Nanobody design against ribosome maturation factor RimM

The target is ribosome maturation factor RimM from Bacillota: MNRNNLLKILKNCEKNKEIVRIYLKYEDNYYYYIPIKINEEFFLGTEEEDFLLDGYSIRRIKDIKSAEPRDDLTSTIIKEEGLLENLIIPEIDLNSWENIFSSLSKINQNIIIEDEYNEEFWIGKIIDIKRDYILFKHFDADGIWSEEPIKIGYNIVTSITFNSRYVDVFSKYV

The starting nanobody, numbered sequentially along its chain like the target: DVQLVESGGGLVQPGGSLRLSCAASESISRKALMAWYRQGPGEQRELVAVILSKNFIKYADSVKGRFTISRDNAKNMVYLLMSNLRPEDTAVYYCNRLLGGPWGQGTQVTVSS

Predicted starting complex, target first:
Amino acid sequence: MNRNNLLKILKNCEKNKEIVRIYLKYEDNYYYYIPIKINEEFFLGTEEEDFLLDGYSIRRIKDIKSAEPRDDLTSTIIKEEGLLENLIIPEIDLNSWENIFSSLSKINQNIIIEDEYNEEFWIGKIIDIKRDYILFKHFDADGIWSEEPIKIGYNIVTSITFNSRYVDVFSKYV
Amino acid sequence: DVQLVESGGGLVQPGGSLRLSCAASESISRKALMAWYRQGPGEQRELVAVILSKNFIKYADSVKGRFTISRDNAKNMVYLLMSNLRPEDTAVYYCNRLLGGPWGQGTQVTVSS
Repeated sequence: MNRNNLLKILKNCEKNKEIVRIYLKYEDNYYYYIPIKINEEFFLGTEEEDFLLDGYSIRRIKDIKSAEPRDDLTSTIIKEEGLLENLIIPEIDLNSWENIFSSLSKINQNIIIEDEYNEEFWIGKIIDIKRDYILFKHFDADGIWSEEPIKIGYNIVTSITFNSRYVDVFSKYV
Repeated sequence: DVQLVESGGGLVQPGGSLRLSCAASESISRKALMAWYRQGPGEQRELVAVILSKNFIKYADSVKGRFTISRDNAKNMVYLLMSNLRPEDTAVYYCNRLLGGPWGQGTQVTVSS
């Protein structure tokens, strides 16, 4: 799908609060989002699964292969049950990675950062924000924090997740 | 609704291996913690392994070093490779999200000579 058509679909779904099915370039799979904020480079949305709107994701537009609106019974149920009315729209400045991480640091919660091309995953908190990377302190599946922050370059970040059920649950035990 | 169906169980001799599969009816969120559980005869269901990603995995102590959990998001699959099986591994094995919904039928694993 060409970039202009992709952005048109995403912006229309954002305007109409519609579920969009998104296909990513690096895997043969799809995910459902409701777009919240979109520009030329970045996508902010909330993920829909089983009638639950669970957390927020930030993705690069360039990693999206294609998108199509979901116009089925699930979309209708979500609207009629008023599930969108309970959404809190996060204040995220999507103008650059630095601005995105600055906005996220103000939320003061653990986040997930992924490099999906290389199957890298980190969950934890931002320690410092630099021009082209962050320092990030993360924990493992046993809830043990890294001794030292790691350096995460902006160029490898494919996905950020925050305020999701799993992030919130794990955050209580670390 | 995502439905999860377990398969790959069977009868195996002690020391043997089995690979269990968990097929999802549609895409599973990359943020979902996926797990294998098991329930032996007269026992409570217990957690066996949890996976979020390749480098975010936890095993029960009883299976650590013998079992390997993995996921393939492109195929909507979660796997449990069981090696060096013992009679005490005999159970019905279930796949679910870690804080998930209804249980499926599971797949029976029986370790017996």

All structures and binding effects described here come from computer prediction, not from laboratory experiments.

With Ala32Ser, in the binder's CDR1, predicted binding stays put. The alanine only grazes target Tyr166, while the serine hydroxyl forms a hydrogen bond to target Glu49. That bond may do little more than repay the cost of taking both groups out of water. The starting sequence remains the working design.

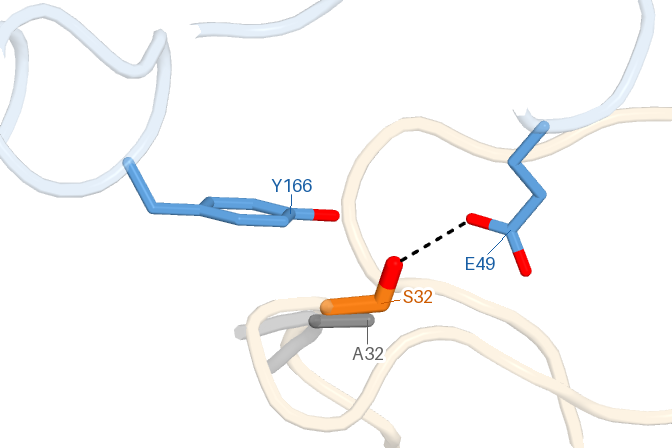
Ala32Ser beside target Glu49 and Tyr166, with the old side chain gray, the new one orange and target residues blue. These views use one predicted model apiece and draw its polar contacts as dashes; the discussion ignores those that don't recur across predictions.

When Ser27Ala in CDR1 is paired with Phe56Glu in CDR2, predicted binding suffers. Binder Ser27 normally hydrogen-bonds to target Asn29 and the backbone of Tyr30, and binder Phe56 lies against target Phe121, Ile123, Asp140, Ala141 and Phe170. The variant cannot be placed reliably. Either removing the hydroxyl or putting a charge into a largely hydrophobic site could be responsible, and neither mutation is kept.

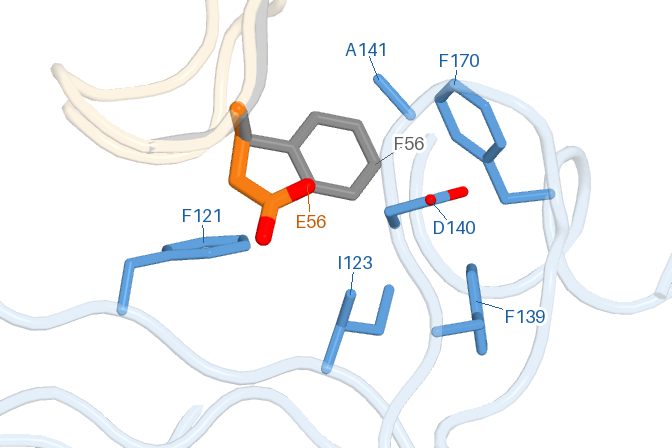
Phe56Glu laid onto the earlier design's pose, among target Phe121, Ile123, Phe139, Asp140, Ala141 and Phe170.

The Ser29Asn variant is predicted to bind less tightly than the working design. In CDR1, the binder's serine hydrogen-bonds to target Glu47. Asparagine can also donate hydrogen bonds, though with a different reach and geometry. The modelled complex is too uncertain to show what it does here, and the serine stays.

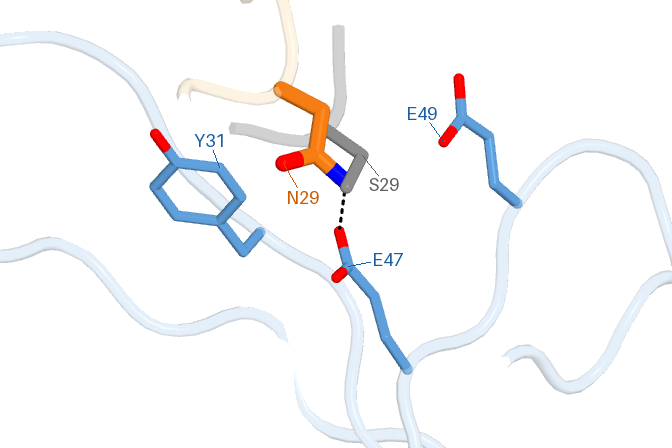
Ser29Asn near target Tyr31, Glu47 and Glu49.

Together, Phe56Ile and Leu99Arg make for a worse predicted binder, with no dependable binding mode. Isoleucine keeps binder position 56 hydrophobic but lacks the flat ring. In CDR3, binder Leu99 rests against Tyr166 and Val169 on a target helix and makes a backbone hydrogen bond to Arg165, so an arginine might bring like charges together. The two effects cannot be separated, and both mutations are dropped.

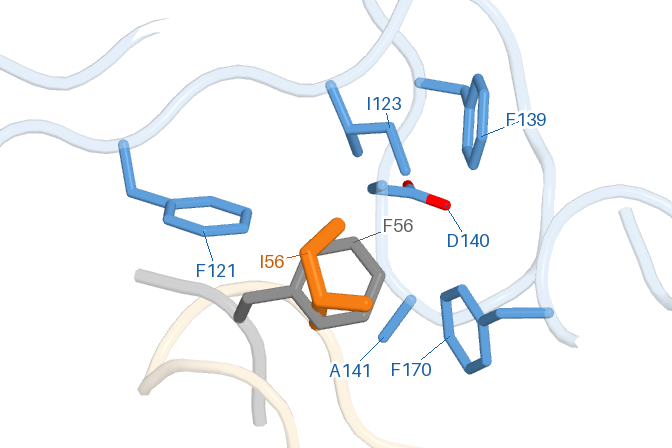
Phe56Ile among target Phe121, Ile123, Phe139, Asp140, Ala141 and Phe170.

The Ser29Arg variant, set against the working design, is an equivalent binder in the prediction. In place of the serine's hydrogen bond to target Glu47, the arginine forms salt bridges with target Glu47, Glu49 and Asp54. Meanwhile binder Ser27 loses its hydrogen bond to target Asn29, though it still touches that residue. The acidic patch evidently accommodates a positive charge, but with no net gain the mutation is not adopted.

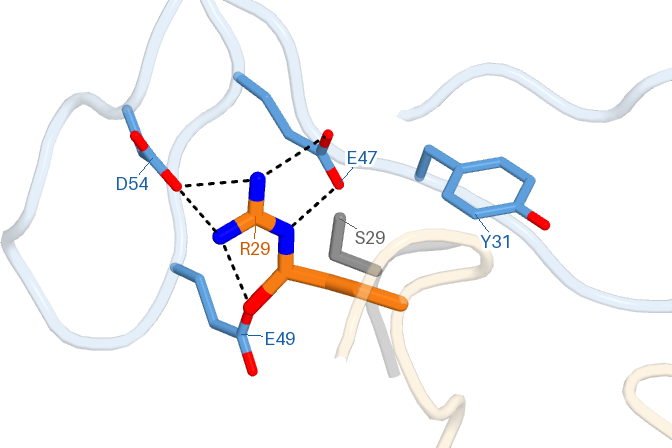
Ser29Arg with target Tyr31, Glu47, Glu49 and Asp54.

With Leu33Val in CDR1, predicted binding goes up. Valine contacts the same target rings as leucine, Tyr166 and Phe170. The new interactions are in CDR3, where binder Leu99 now rests against target Arg165 and gains a backbone hydrogen bond to Tyr166. A shorter hydrophobic side chain may let the binder settle closer to this helix. Val33 enters the working design.

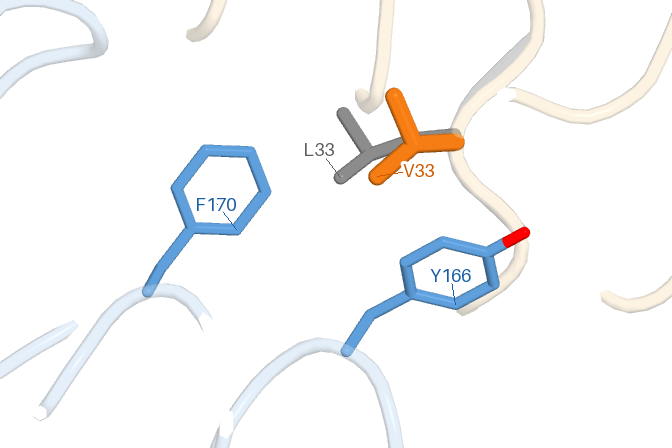
Leu33Val against target Tyr166 and Phe170.

Under Ser53Gly in CDR2, predicted binding is essentially unaffected. The binder's serine sits against target Phe121, whereas glycine hardly reaches the ring. The serine has no hydrogen bond to the target to lose, which may explain why removing its side chain costs so little. The working design keeps Ser53.

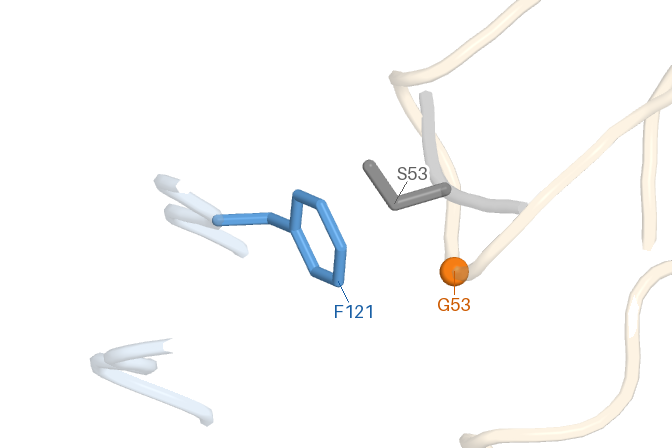
Ser53Gly next to target Phe121.

The variant combining Ser29Thr and Arg30Lys is expected to bind less tightly than the working design. Binder Ser29 hydrogen-bonds to target Glu47 and, through its backbone, to Glu49, but threonine holds no lasting contact. Binder Arg30 forms salt bridges with target Glu27, Glu114 and Glu116, of which lysine retains only Glu27. Contacts also shift around the site, and binder Val2 loses its backbone bond to target Asp50. Both mutations look conservative, yet each position loses polar partners, so neither can be singled out. The pair is discarded.

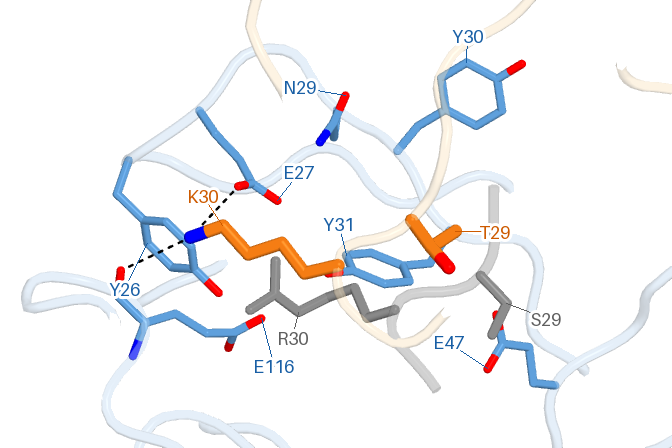
Ser29Thr and Arg30Lys near target Glu27, Tyr30, Tyr31, Glu47 and Glu116.

Val33Gln makes for a far worse binder in the prediction, and no trustworthy complex emerges. The binder's valine lies against target Tyr166 and Phe170. Glutamine is longer and ends in a polar amide, which probably fits poorly against these rings and lacks hydrogen-bond partners there. Val33 stays.

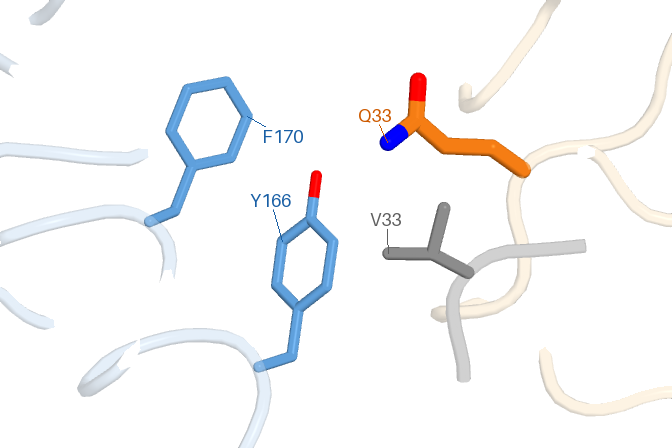
Val33Gln beside target Tyr166 and Phe170.

The variant carrying Ala32Ser and Ser53Ala, compared with the working design, is a stronger predicted binder. Binder Ser32 again hydrogen-bonds to target Glu49, which the alanine only brushes, and binder Ala53 keeps the contact with target Phe121 using a nonpolar methyl group. Nearby, binder Asn55 regains a hydrogen bond to the Phe121 backbone, while binder Lys54 no longer lies against target Glu119. Ala32Ser was neutral by itself, but that was with Leu33, and Ser53Ala is not tested alone. The gain therefore belongs to the pair, and both are carried forward.

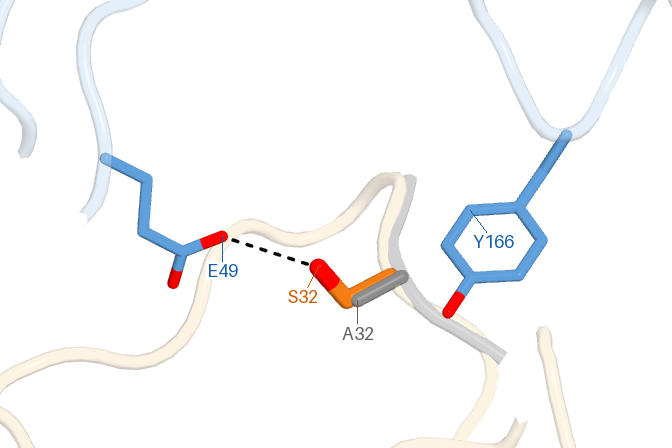
Ala32Ser with target Glu49 and Tyr166.

With Leu52Ala in CDR2, predicted binding holds about level. Alanine still touches target Phe121, and other contacts rearrange. Binder Arg30 loses its salt bridge to target Glu114 but moves away from the like-charged Arg59, and binder Val33 gains a backbone hydrogen bond to target Tyr166. Gains and losses appear to cancel, and Leu52 is retained.

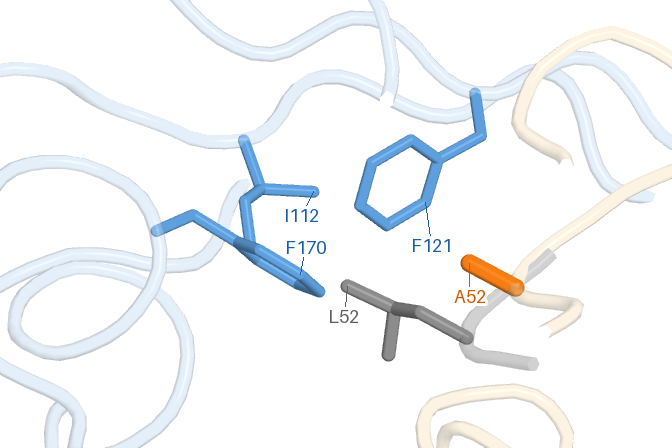
Leu52Ala near target Ile112, Phe121 and Phe170.

With Ala53Pro, predicted binding suffers badly, and the binder's position on the target becomes uncertain. The binder's alanine sits against target Phe121. Proline is also nonpolar, but it restricts the backbone and removes an amide hydrogen, so it may distort the CDR2 loop that presents Asn55 and Phe56. The working design keeps Ala53.

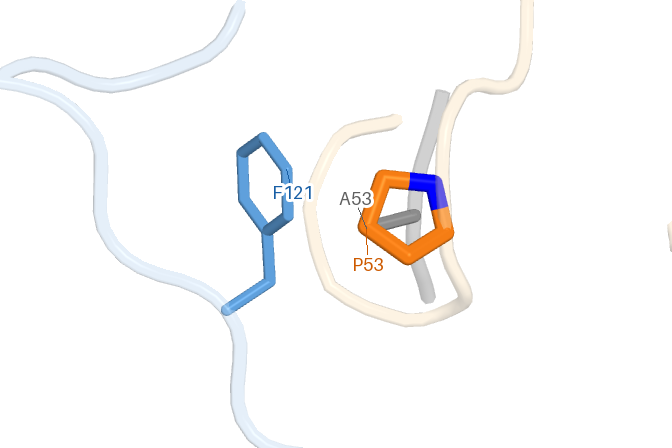
Ala53Pro next to target Phe121.

The Phe56His variant is modelled as binding less tightly than the working design. Histidine keeps the contacts with target Phe121, Ile123, Asp140 and Ala141 and hydrogen-bonds to the Phe139 backbone, but it no longer reaches Phe170. Binder Val33 also loses Phe170, and binder Leu99 comes away from target Tyr166. The larger, less polar phenylalanine seems better at joining the target's strands to its helix, an advantage the new hydrogen bond does not offset. Phe56 stays.

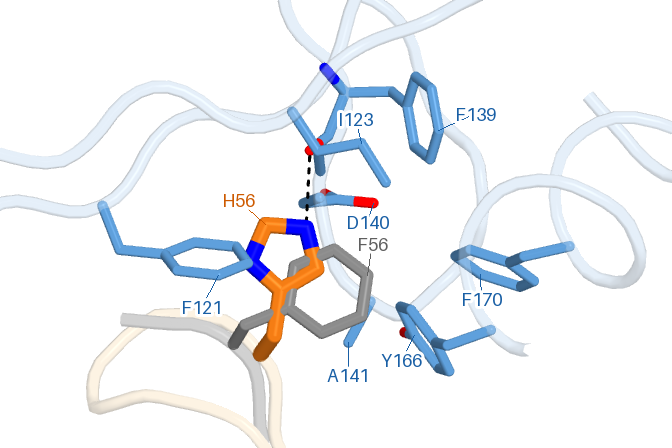
Phe56His among target Phe121, Ile123, Phe139, Asp140, Ala141, Tyr166 and Phe170.

Arg30Lys together with Val33Phe makes for a worse predicted binder. The binder's lysine keeps salt bridges to target Glu27 and Glu116 but misses Glu114, which arginine's broader, longer side chain reaches. Phenylalanine contacts target Tyr166 and Phe170 just as valine does, so its bulk brings no new partner. The lost salt bridge, crowding at the helix or both could explain the result, and neither mutation is kept.

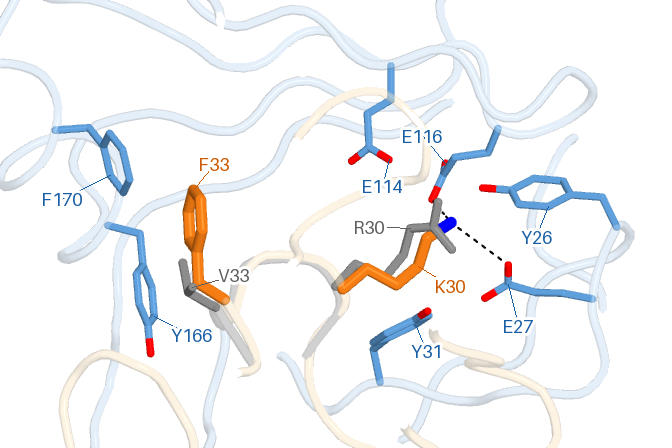
Arg30Lys and Val33Phe with target Glu27, Tyr31, Glu114, Glu116, Tyr166 and Phe170.

The variant with Ile28Thr in CDR1 and Ala53Asp, set against the working design, is a much weaker predicted binder. Binder position 28 is at the margin of the interface with either residue. Binder Asp53 still touches target Phe121 but places a negative charge near target Glu114. The hydrogen bonds from binder Asn55 to target Phe121 and from binder Leu99 to target Tyr166 both disappear. Repulsion is a plausible cause, although Ile28Thr could also disturb CDR1. Both are rejected.

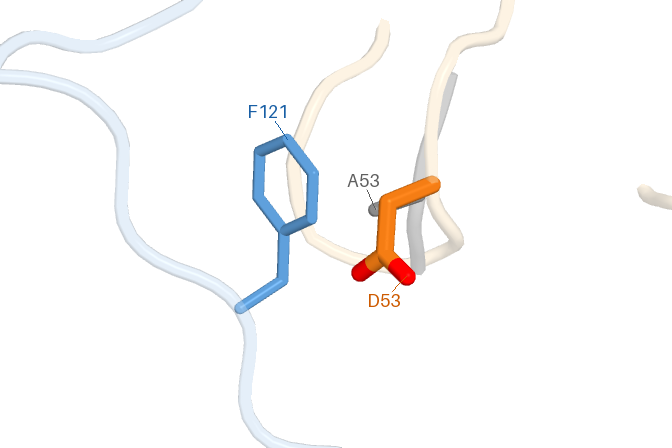
Ala53Asp beside target Phe121.

With Lys31Ser in CDR1, predicted binding rises. The binder's lysine forms a salt bridge with target Glu47 and lies against Thr161, but it also sits close to the positively charged target Arg59. Serine only brushes target Glu47, Ile112, Thr161 and Tyr166. Relief from repulsion, or from confining a long charged side chain, may outweigh the lost salt bridge. Ser31 joins the working design.

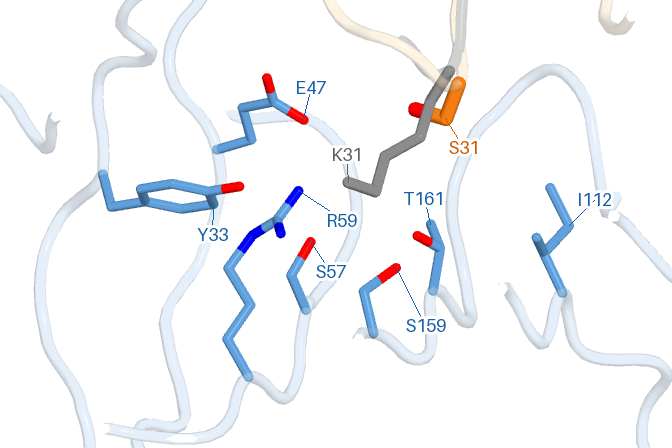
Lys31Ser near target Glu47, Arg59, Ile112 and Thr161.

Under Leu52Thr, predicted binding suffers sharply, and the variant finds no reliable placement. The binder's leucine rests against target Phe121. Alanine was tolerated here, so loss of bulk alone is an unlikely explanation. Threonine's hydroxyl, or its branching close to the backbone, may suit this hydrophobic spot poorly. Leu52 stays.

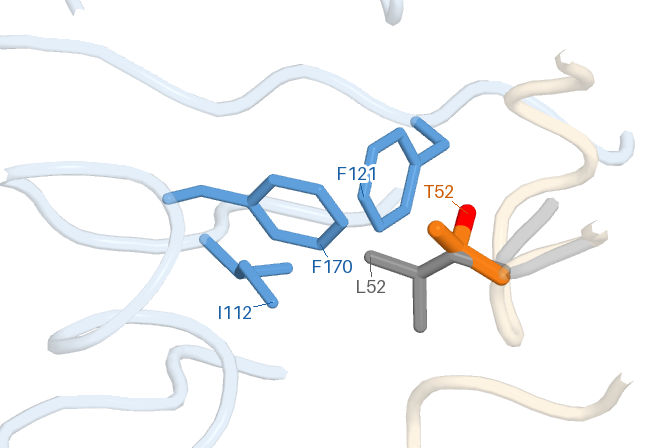
Leu52Thr laid onto the earlier design's pose, near target Ile112, Phe121 and Phe170.

The Val33Ala variant is predicted to bind more tightly than the working design. Even a methyl group maintains contact with target Tyr166 and Phe170. Binder Leu52 now reaches Phe170 too, and binder Arg97 is no longer close to the like-charged target Arg165. As with Leu33Val, trimming this side chain seems to help neighboring residues fit against the helix. Ala33 is adopted.

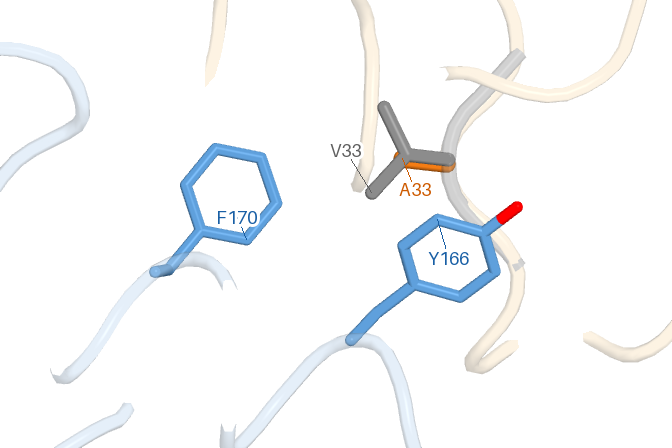
Val33Ala against target Tyr166 and Phe170.

The best design overall carries Lys31Ser, Ala32Ser, Leu33Ala and Ser53Ala. Its interface is modelled with confidence, and it is predicted to bind far better than the starting nanobody: DVQLVESGGGLVQPGGSLRLSCAASESISRSSAMAWYRQGPGEQRELVAVILAKNFIKYADSVKGRFTISRDNAKNMVYLLMSNLRPEDTAVYYCNRLLGGPWGQGTQVTVSS

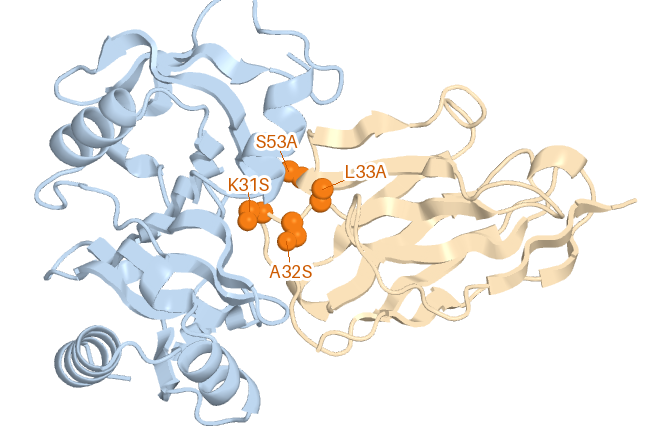
The final complex, with the target pale blue, the binder pale orange and side chains that differ from the start as orange spheres.

The predictions favor a binder that fits closely over the aromatic surface formed by target Phe121, Tyr166 and Phe170. Binder position 56 does best with phenylalanine, and position 33 with a small nonpolar residue, alanine ahead of valine and valine ahead of leucine. Position 52 accepts leucine or alanine. Position 53 suits a small uncharged residue, with alanine favored in combination with Ser32.

Around that surface, the predictions favor polar partners for the target's acidic residues. Binder Arg30 spans target Glu27, Glu114 and Glu116, while binder Ser29 and Ser32 hydrogen-bond to target Glu47 and Glu49. Binder Lys54, Lys58 and Arg97 also form salt bridges, though they were never varied. Extra positive charge is not automatically useful: arginine at binder position 29 brings no gain, and position 31, near target Arg59, does better with serine than lysine.

The clearest binder mutations to avoid, by prediction, are glutamine at 33, threonine at 52 and proline at 53, followed by histidine at 56 and asparagine at 29. Aspartate at 53, lysine at 30, phenylalanine at 33 and glutamate or isoleucine at 56 also warrant caution, although each appears only alongside another mutation.